# Antibody Fv variants against a YopX protein domain-containing protein

Target, a YopX protein domain-containing protein: MEGFDFFDLAAKESREPETRELPRRILFRGKLKSGEWASGNLNVGSKGICIIRPGKNVVGKYGRVNPETVGQATGILDKRARDIFEGDILKIHHKTPLPVGLAVVKYDKKRSAFRAFPVDRPWYACQIAYPDEIVGNIYDDPDLLKQGEDTQK

Starting Fv (heavy chain H: and light chain L:, each numbered sequentially; target residues carry no prefix): VH: QVQLVQSGAEVKKPGASVKVSCKASGYTFTGYYIHWVRQAPGQGLEWIGYINPKYGEAYYNQKFKNRVTMTRDTSTSTAYMELSRLRSEDTAVYYCARFVFNFGKNLTYFDIWGQGTTLTVSS VL: DIQMTQSPSSLSASVGDRVTITCKASQSVSFEGANLLNWYQQKPGKAPKLLIYAASKLQSGVPSRFSGSGSGTDFTLTISPVQAEDFATYYCQQVGGDQFTFGAGTKLELK

Predicted starting complex, target first:
């Protein structure tokens, strides 16, 4: 076994090349009973009970959350370096073929991707891109999703 | 009362331009998109485009691109549509309409219309 | 982009009749269970007036004798019973495409 560098092999495996292919952030959020947001790892029980648990390098609250508010991080940061989640409302700042103001982040099944759906044209989806900005979410800011008297109810 | 009041009738020659105004009252002007629709004599309705008065962003029917410009003045709660290089086929009544939406309830329609502005293009 | 074929182009009816007007879209105007189609009434010299939105929902102040149905590409406006004030032109409008397009209209005449 002379010349076998077991520790060198382990070191090489731990010293991966300086590639820029980083994993997408795997992160979930949900709203606690207190009204505060928890973020971390999602556990879904057999009865649909949702629990957010502490994640590696995730600062925030954890616990049992309202299942209707559960959303996944897209892996994209907004202009202020905040994780963009499903259900976030963005101000679209990047150029688009159609002018887009506010848009809701949703999973687009046809594209197998998270995309932004304009609040006034939800059938038109666009990319999420720098320097888009989180301005609210569908749970805390429902008034951003509507205009007009007939739309308030 | 919520209403849209448009500027008066216009008579133009081919090659000229026209600018139609649409003054909103009784509601928050920047809270609703304004769409423009025209109707040639004896014909149906033709959609021209819209403006978001909050940001001034507009989108046009491809048929009218390069000839139409939509603007607004938030201090007077007024939307404008300018059509250039007029042709006789542009003879029509031009309407502005208030756009209503609700993302979660699938509500998208025009609830309030201006009275219309008649444009005649003739030599 | 999305063409709307409206039929018939005109029809005659008497007060008390049931009338049906149809619109066909060149592609689906449904999105996540929503039907992005509206119906308007227009009388001569007047702006259009909204009757039905989301294919089947009645606008406030519109009489219940107006009803809408359909999904995807095929939509229907029904007036039953027709009243004297209902003689007008009716337009469908799709709002599911990049451009909002109208049907060519259906003129409902007294006869």
């Amino acid at each position: 076994m002379e010349g076998f560098d077991f520790f060198d092999l382990a070191a090489k495996e731990s010293r991966e090349p300086e590639t820029r292919e980083l994993p997408r952030r795997i992160l979930f959020r949900g709203k606690l009973k207190s009204g505060e947001w928890a973020s971390g790892n999602l556990n879904v029980g057999s009865k649909g009970i949702c629990i957010i648990r502490p994640g590696k390098n995730v600062v925030g609250k954890y616990g049992r959350v309202n299942p209707e508010t559960v959303g996944q991080a897209t892996g994209i940061l907004d202009k202020r370096a905040r994780d963009i989640f499903e259900g976030d409302i963005l101000k679209i700042h990047h150029k688009t073929p159609l002018p887009v103001g506010l848009a809701v982040v949703k999973y687009d099944k046809k594209r197998s991707a998270f995309r932004a759906f304009p609040v006034d044209r939800p059938w038109y989806a666009c990319q999420i891109a720098y320097p888009d900005e989180i301005v609210g979410n569908i749970y805390d800011d429902p008034d951003l999703l509507k205009q007009g008297e007939d739309t308030q109810k | 009362q919520v209403q849209l009041v448009q500027s008066g009738a216009e008579v133009k020659k081919p090659g000229a331009s026209v600018k139609v105004s649409c003054k909103a009252s009784g509601y928050t002007f920047t809270g609703y998109y304004i769409h423009w629709v025209r109707q040639a004599p004896g014909q149906g309705l033709e959609w021209i485009g819209y403006i978001n008065p909050k940001y001034g962003e507009a989108y046009y029917n491809q048929k009218f691109k390069n000839r139409v410009t939509m603007t607004r003045d938030t201090s007077t709660s007024t939307a404008y549509m300018e059509l250039s290089r007029l042709r006789s086929e542009d003879t029509a009544v031009y309407y502005c309409a208030r756009f209503v939406f609700n993302f979660g309830k699938n509500l998208t329609y025009f609830d309030i219309w201006g009275q219309g502005t008649t444009l005649t293009v003739s030599s | 982009d999305i063409q709307m074929t409206q039929s018939p182009s005109s029809l005659s009816a008497s007060v008390g009749d049931r009338v049906t007007i149809t619109c066909k879209a060149s592609q689906s105007v449904s999105f996540e269970g929503a039907n992005l189609l509206n119906w308007y009434q227009q009388k001569p010299g007047k702006a259009p007036k909204l009757l039905i939105y989301a294919a089947s929902k009645l606008q406030s102040g519109v009489p219940s004798r107006f009803s809408g149905s359909g999904s995807g590409t095929d939509f229907t406006l029904t007036i039953s019973p027709v009243q004297a004030e209902d003689f007008a032109t009716y337009y469908c409008q799709q709002v599911g495409g990049d451009q909002f397009t109208f049907g060519a209209g259906t003129k409902l005449e007294l006869k």

All structures and outcomes here are computed predictions, and none has been tested by experiment.

Trial 1. If H:Phe103Tyr is made, the Fv is predicted to bind worse than its parent, the starting design. In CDR-H3, the phenylalanine rests against target Val104, Phe117, Pro118, Val119, Pro122 and Leu145. A hydroxyl may be awkward in this nonpolar patch, but the mutant cannot be placed reliably, so the cause is uncertain. The parent stays.

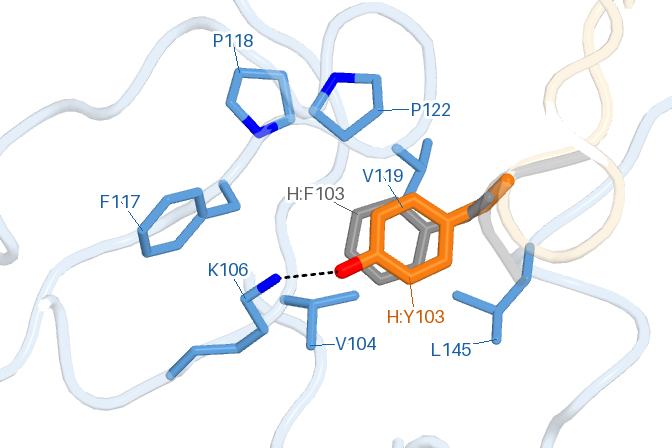
H:Phe103Tyr, with the old side chain gray, the new one orange, and target residues including Val104, Phe117 and Leu145 blue. Each close-up shows one of several predicted models, with close polar atoms joined by dashes; a bond that most other predictions lack is treated as absent in the text.

Trial 2. Assuming the Fv acquires H:Phe101Met, the complex is expected to be less stable. This CDR-H3 ring lies against target Val119, Asp120, Lys146 and Gln147. Flexible methionine may cover that surface less well, though its modelled position is too uncertain to tell. The mutation is dropped.

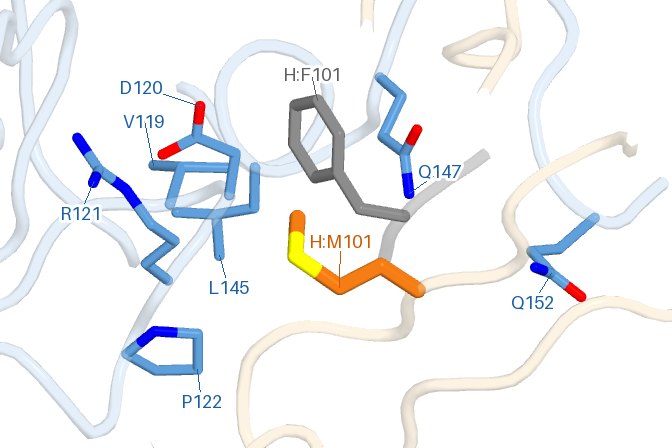
H:Phe101Met beside target Val119, Asp120, Leu145 and Gln147.

Trial 3. The H:Tyr33Trp mutant looks like a wash in the prediction. The CDR-H1 tyrosine touches target Asp120 and hydrogen-bonds to it. Tryptophan keeps the contact without the bond, its larger ring perhaps compensating. The parent stays.

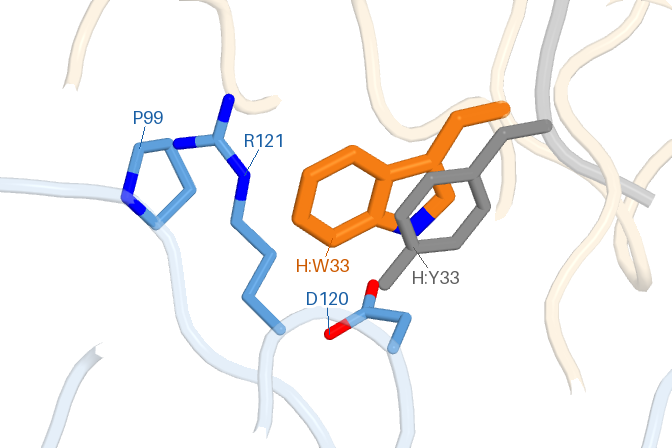
H:Tyr33Trp near target Pro99, Asp120 and Arg121.

Trial 4. If H:Tyr33Val, H:Tyr50Glu and L:Glu32Tyr are made together, predicted binding is worse. In the parent, the two tyrosines hydrogen-bond to target Asp120 and Arg121 respectively, and the glutamate forms a salt bridge with Lys106. Three polar partners change at once and no dependable pose emerges, so no single mutation can be blamed. None is kept.

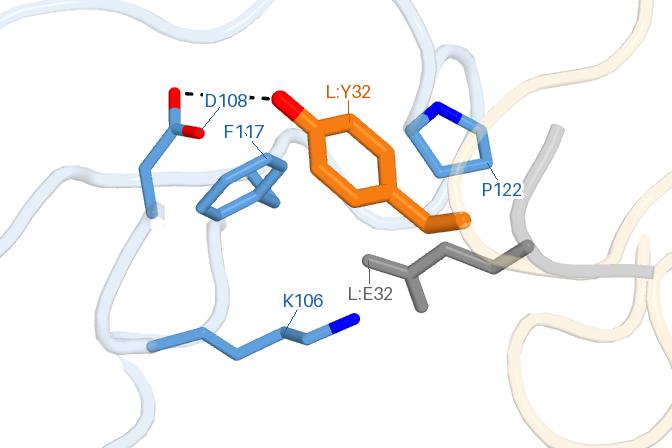
L:Glu32Tyr with target Lys106, Asp108, Phe117 and Pro122.

Trial 5. With L:Phe31Leu, the complex is predicted to be less stable. The CDR-L1 phenylalanine sits among the rings of target Phe117, Pro122 and Trp123. Leucine is also hydrophobic but lacks a flat face, which may matter here, although the mutant's contacts are unresolved. The parent stays.

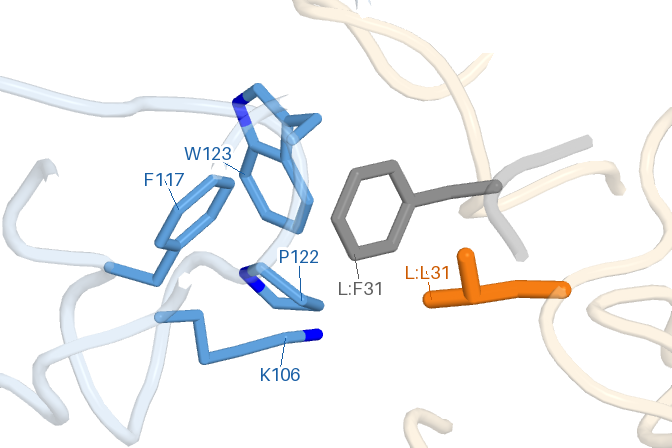
L:Phe31Leu beside target Phe117, Pro122 and Trp123.

Trial 6. The L:Phe31Ile mutant looks like a step backward in the model. Isoleucine replaces the same ring and likewise yields no trustworthy pose. Two aliphatic substitutions now suggest that hydrophobicity alone is not enough beside target Pro122 and Trp123. Phenylalanine remains.

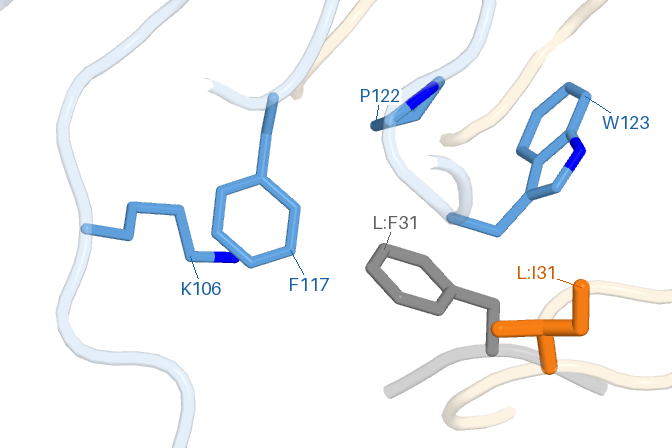
L:Phe31Ile beside target Phe117, Pro122 and Trp123.

Trial 7. If H:Asn106Leu is made, the Fv is predicted to bind better. The CDR-H3 asparagine has no consistent partner, whereas leucine reaches target Pro122, plausibly burying more nonpolar surface. Elsewhere H:Phe99 gains contact with Asp120, while H:Tyr50 stops packing against Arg121 and H:Thr108 against Trp123. This variant becomes the parent.

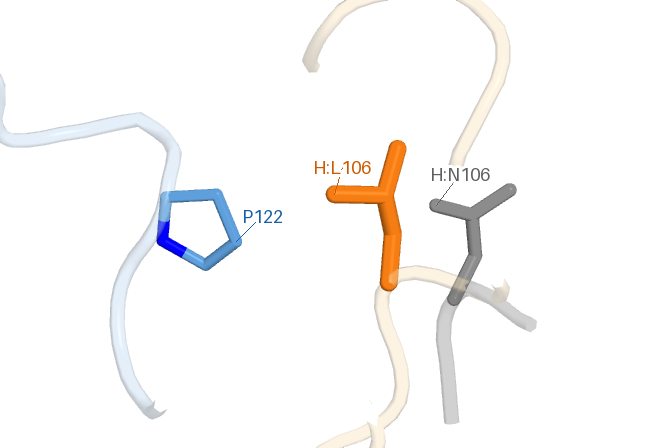
H:Asn106Leu next to target Pro122.

Trial 8. Assuming the Fv acquires H:Thr108Tyr, the complex is expected to be more stable. In the current parent, this CDR-H3 threonine hydrogen-bonds to the backbone of target Asp120. Tyrosine bonds to the Val119 backbone instead and lies against Asp120, Pro122 and Trp123, probably filling space that threonine leaves open. L:Gly97 and L:Phe100 also gain contacts with Trp123, while H:Phe99 loses its packing with Asp120. The mutation is carried forward.

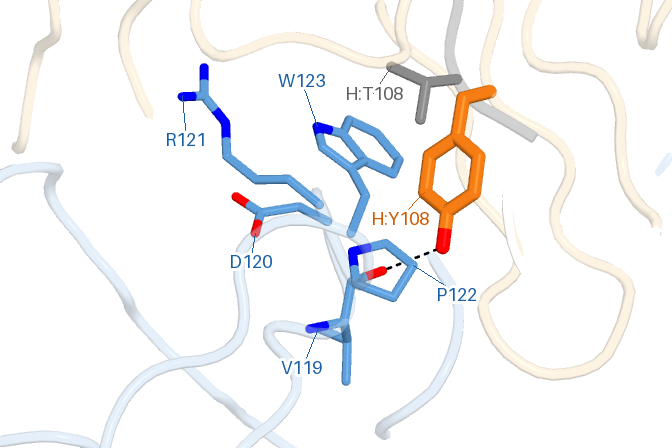
H:Thr108Tyr with the target loop from Val119 to Trp123.

Trial 9. The mutant combining H:Glu57Ala, H:Phe99Tyr and H:Gly104Leu looks like an improvement in the prediction. In CDR-H2, H:Ala57 trades a salt bridge with target Lys91 for nonpolar contact with Pro99 and Val100, and nearby H:Tyr55 gains Val100 and Gly101. Two CDR-H3 positions that only grazed the target now engage it: H:Tyr99 hydrogen-bonds to the Asp120 backbone, and H:Leu104 leans on Leu145. Their contributions cannot be separated, and all three enter the parent.

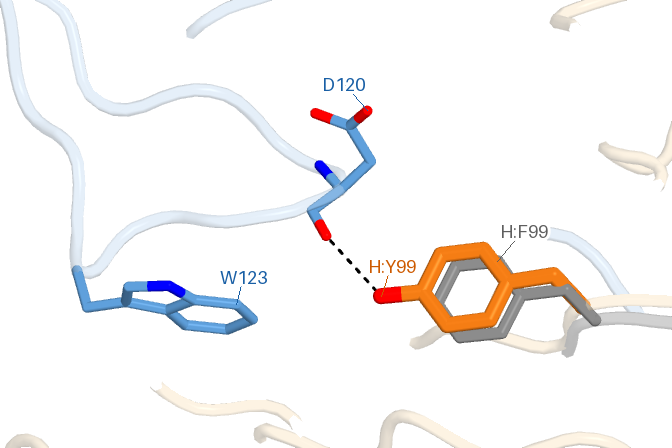
H:Phe99Tyr near target Asp120 and Trp123.

Trial 10. If L:Asp98Glu is made, the Fv is predicted to bind about equally well. Either CDR-L3 residue touches target Tyr124 and bonds to Arg121 through its own backbone, so the extra methylene seems to add little. H:Tyr32 loses its hydrogen bond to target Gly148. The parent stays.

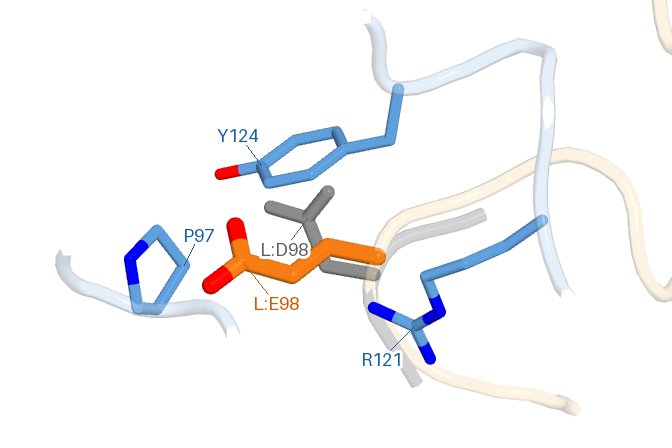
L:Asp98Glu with target Pro97, Arg121 and Tyr124.

Trial 11. With H:Phe101Tyr, H:Phe103Tyr and L:Phe31Tyr, the modelled complex is about as stable as before. H:Tyr101 adds a hydrogen bond to target Gln147, and L:Tyr31 adds one to the Pro122 backbone. However, H:Tyr103 and L:Tyr31 both lose Phe117, and target Lys106 loses its contact with H:103 and its salt bridge with L:Glu32. Gains and losses may cancel, and none of the mutations is kept.

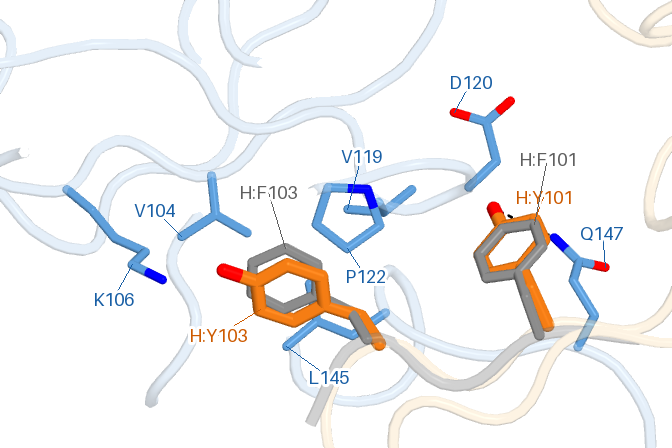
H:Phe103Tyr and H:Phe101Tyr among target Val104, Val119, Pro122, Leu145 and Gln147.

Trial 12. The H:Asn102Asp mutant looks level with the parent in the model. Both CDR-H3 residues rest against target Lys146, and the new negative charge forms no salt bridge with it, which may explain the lack of gain. The bond from H:Tyr32 to Gly148 is lost. Asparagine remains.

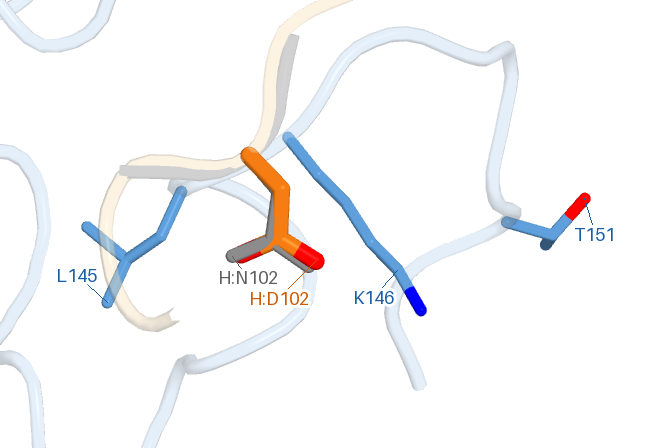
H:Asn102Asp near target Leu145, Lys146 and Thr151.

Trial 13. If H:Phe101Lys is made, predicted binding is worse. Lysine keeps target Val119, Asp120 and the backbone hydrogen bond with Gln147, but gives up the ring's packing against Leu145, Lys146 and Gln147. Together with the methionine result, this suggests that a broad ring is needed to span the two target segments. The mutation is dropped.

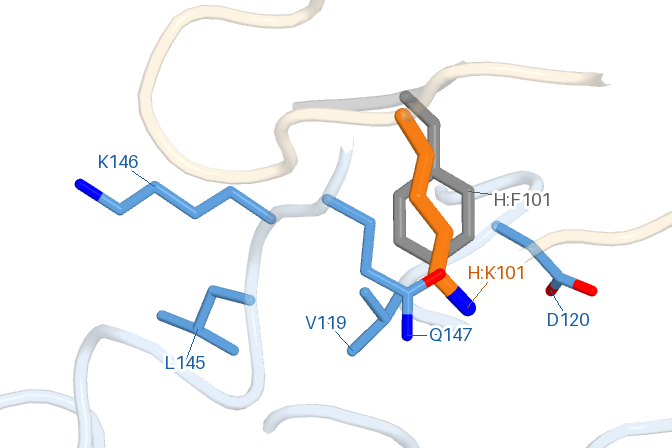
H:Phe101Lys with target Val119, Asp120, Leu145, Lys146 and Gln147.

Trial 14. Assuming the Fv acquires H:Tyr32His, H:Phe103Leu and L:Gly96Lys, the complex is expected to be less stable. The histidine still touches target Gly148 but loses the hydrogen bond to it and the contact with Gln147. The leucine no longer reaches Val104, Lys106 or Phe117. The lysine adds packing against Trp123, but L:Gly97 and L:Phe100 lose hold of that residue, possibly through crowding. Any of these could be responsible, and the parent stays.

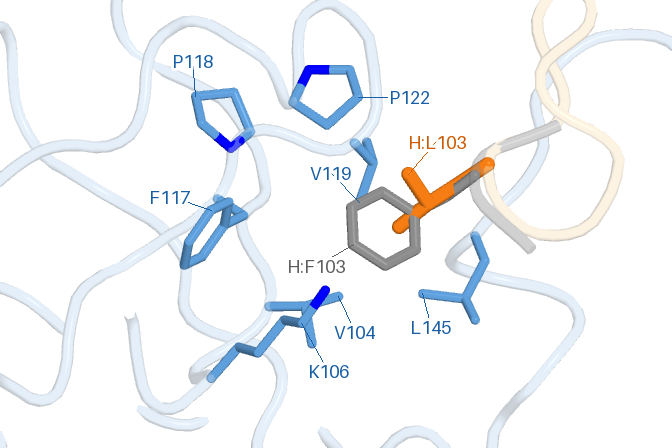
H:Phe103Leu among target Val104, Phe117, Val119, Pro122 and Leu145.

Trial 15. The H:Tyr33Lys mutant looks like a wash in the prediction. Lysine replaces the hydrogen bond to target Asp120 with a salt bridge but loses Gln147. Nearby, H:Gly31 takes over from H:Tyr32 at Gly148, and H:Val100 picks up Gln147, so the exchange seems roughly even. Tyrosine remains.

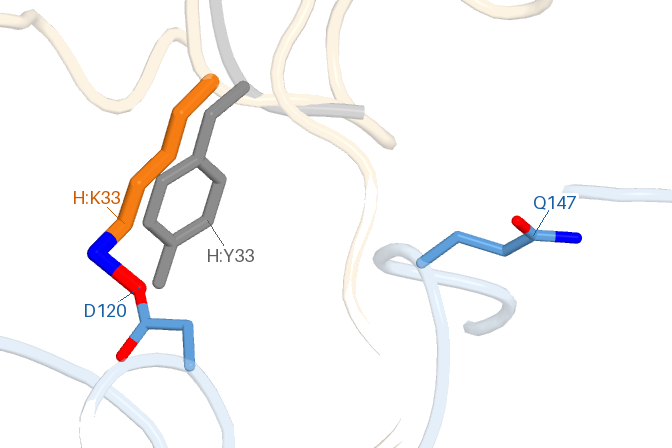
H:Tyr33Lys beside target Asp120 and Gln147.

Trial 16. If H:Tyr55Asp, H:Asn102Tyr and L:Gly96His are made, the Fv is predicted to bind worse. The short, charged H:Asp55 loses the tyrosine's contacts with target Lys91, Val100 and Gly101, and H:Tyr59 shifts from Pro97 to Leu98. H:Tyr102 still touches Lys146, while L:His96 keeps its backbone bond to Trp123 and adds packing. The loss at H:55 is a plausible cause, but it is not tested alone. All three are dropped.

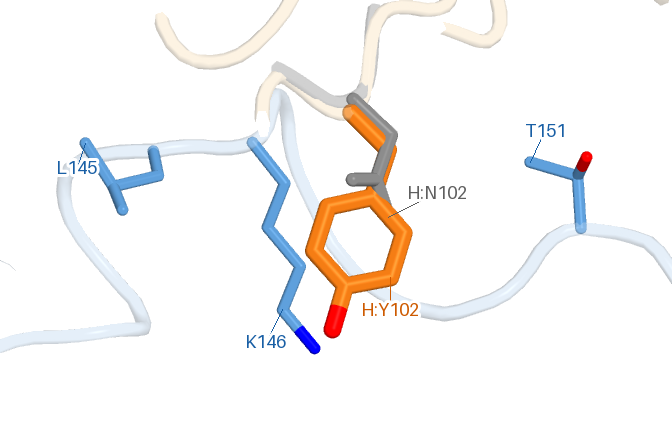
H:Asn102Tyr near target Leu145, Lys146 and Thr151.

Trial 17. With H:Phe103Tyr alone in the current parent, the modelled complex is about as stable as before. Tyrosine loses target Lys106 and Phe117 but retains Val104, Val119, Pro122 and Leu145, along with the backbone bond to Leu145. The contrast with trial 1 suggests that a more extensive interface can absorb the hydroxyl. The parent stays.

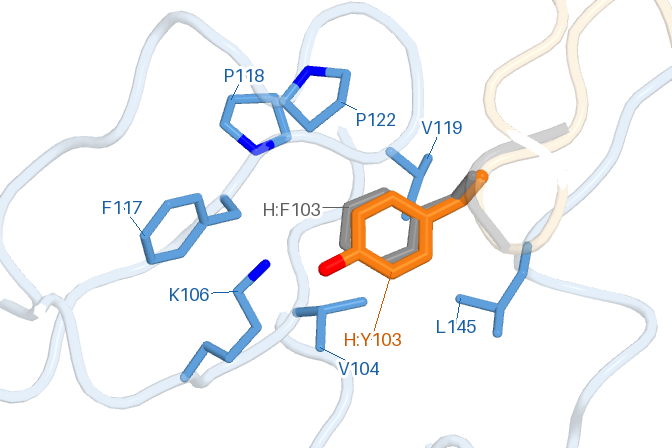
H:Phe103Tyr among target Val104, Lys106, Phe117, Pro122 and Leu145.

The best design overall is the variant from trial 9, which carries H:Glu57Ala, H:Phe99Tyr, H:Gly104Leu, H:Asn106Leu and H:Thr108Tyr. It is predicted to bind far better than the starting design, and its interface is modelled with confidence.

Its sequence: VH: QVQLVQSGAEVKKPGASVKVSCKASGYTFTGYYIHWVRQAPGQGLEWIGYINPKYGAAYYNQKFKNRVTMTRDTSTSTAYMELSRLRSEDTAVYYCARYVFNFLKLLYYFDIWGQGTTLTVSS VL: DIQMTQSPSSLSASVGDRVTITCKASQSVSFEGANLLNWYQQKPGKAPKLLIYAASKLQSGVPSRFSGSGSGTDFTLTISPVQAEDFATYYCQQVGGDQFTFGAGTKLELK

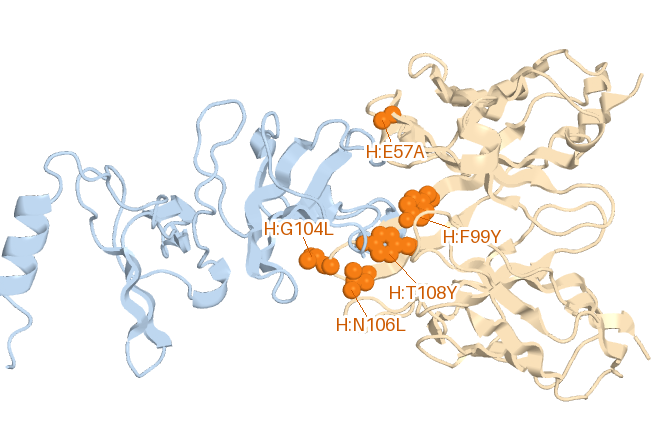
The whole final complex, with the target pale blue, the Fv pale orange and side chains that differ from the start as orange spheres.

The predictions favor a binder that covers target Val119 to Trp123 and Leu145 to Gly148, largely through CDR-H3. They prefer aromatic rings at H:101, H:103 and L:31, where phenylalanine serves and tyrosine is tolerated in the best design, and a tyrosine at H:108 that both packs and hydrogen-bonds. Leucine is favored over asparagine at H:106, although its Pro122 contact does not persist in the final model. H:Ala57, H:Tyr99 and H:Leu104 are supported only as a set. Facing target Asp120, H:33 accepts tyrosine, tryptophan or lysine, while conservative changes at H:102 and L:98 make little difference.

The predictions disfavor replacing the rings at H:101 or L:31 with non-aromatic side chains. On weaker evidence, drawn from combined mutations, they also argue against shrinking H:Tyr32, H:Tyr55 or H:Phe103, enlarging L:Gly96, or replacing H:Tyr33, H:Tyr50 and L:Glu32 all at once.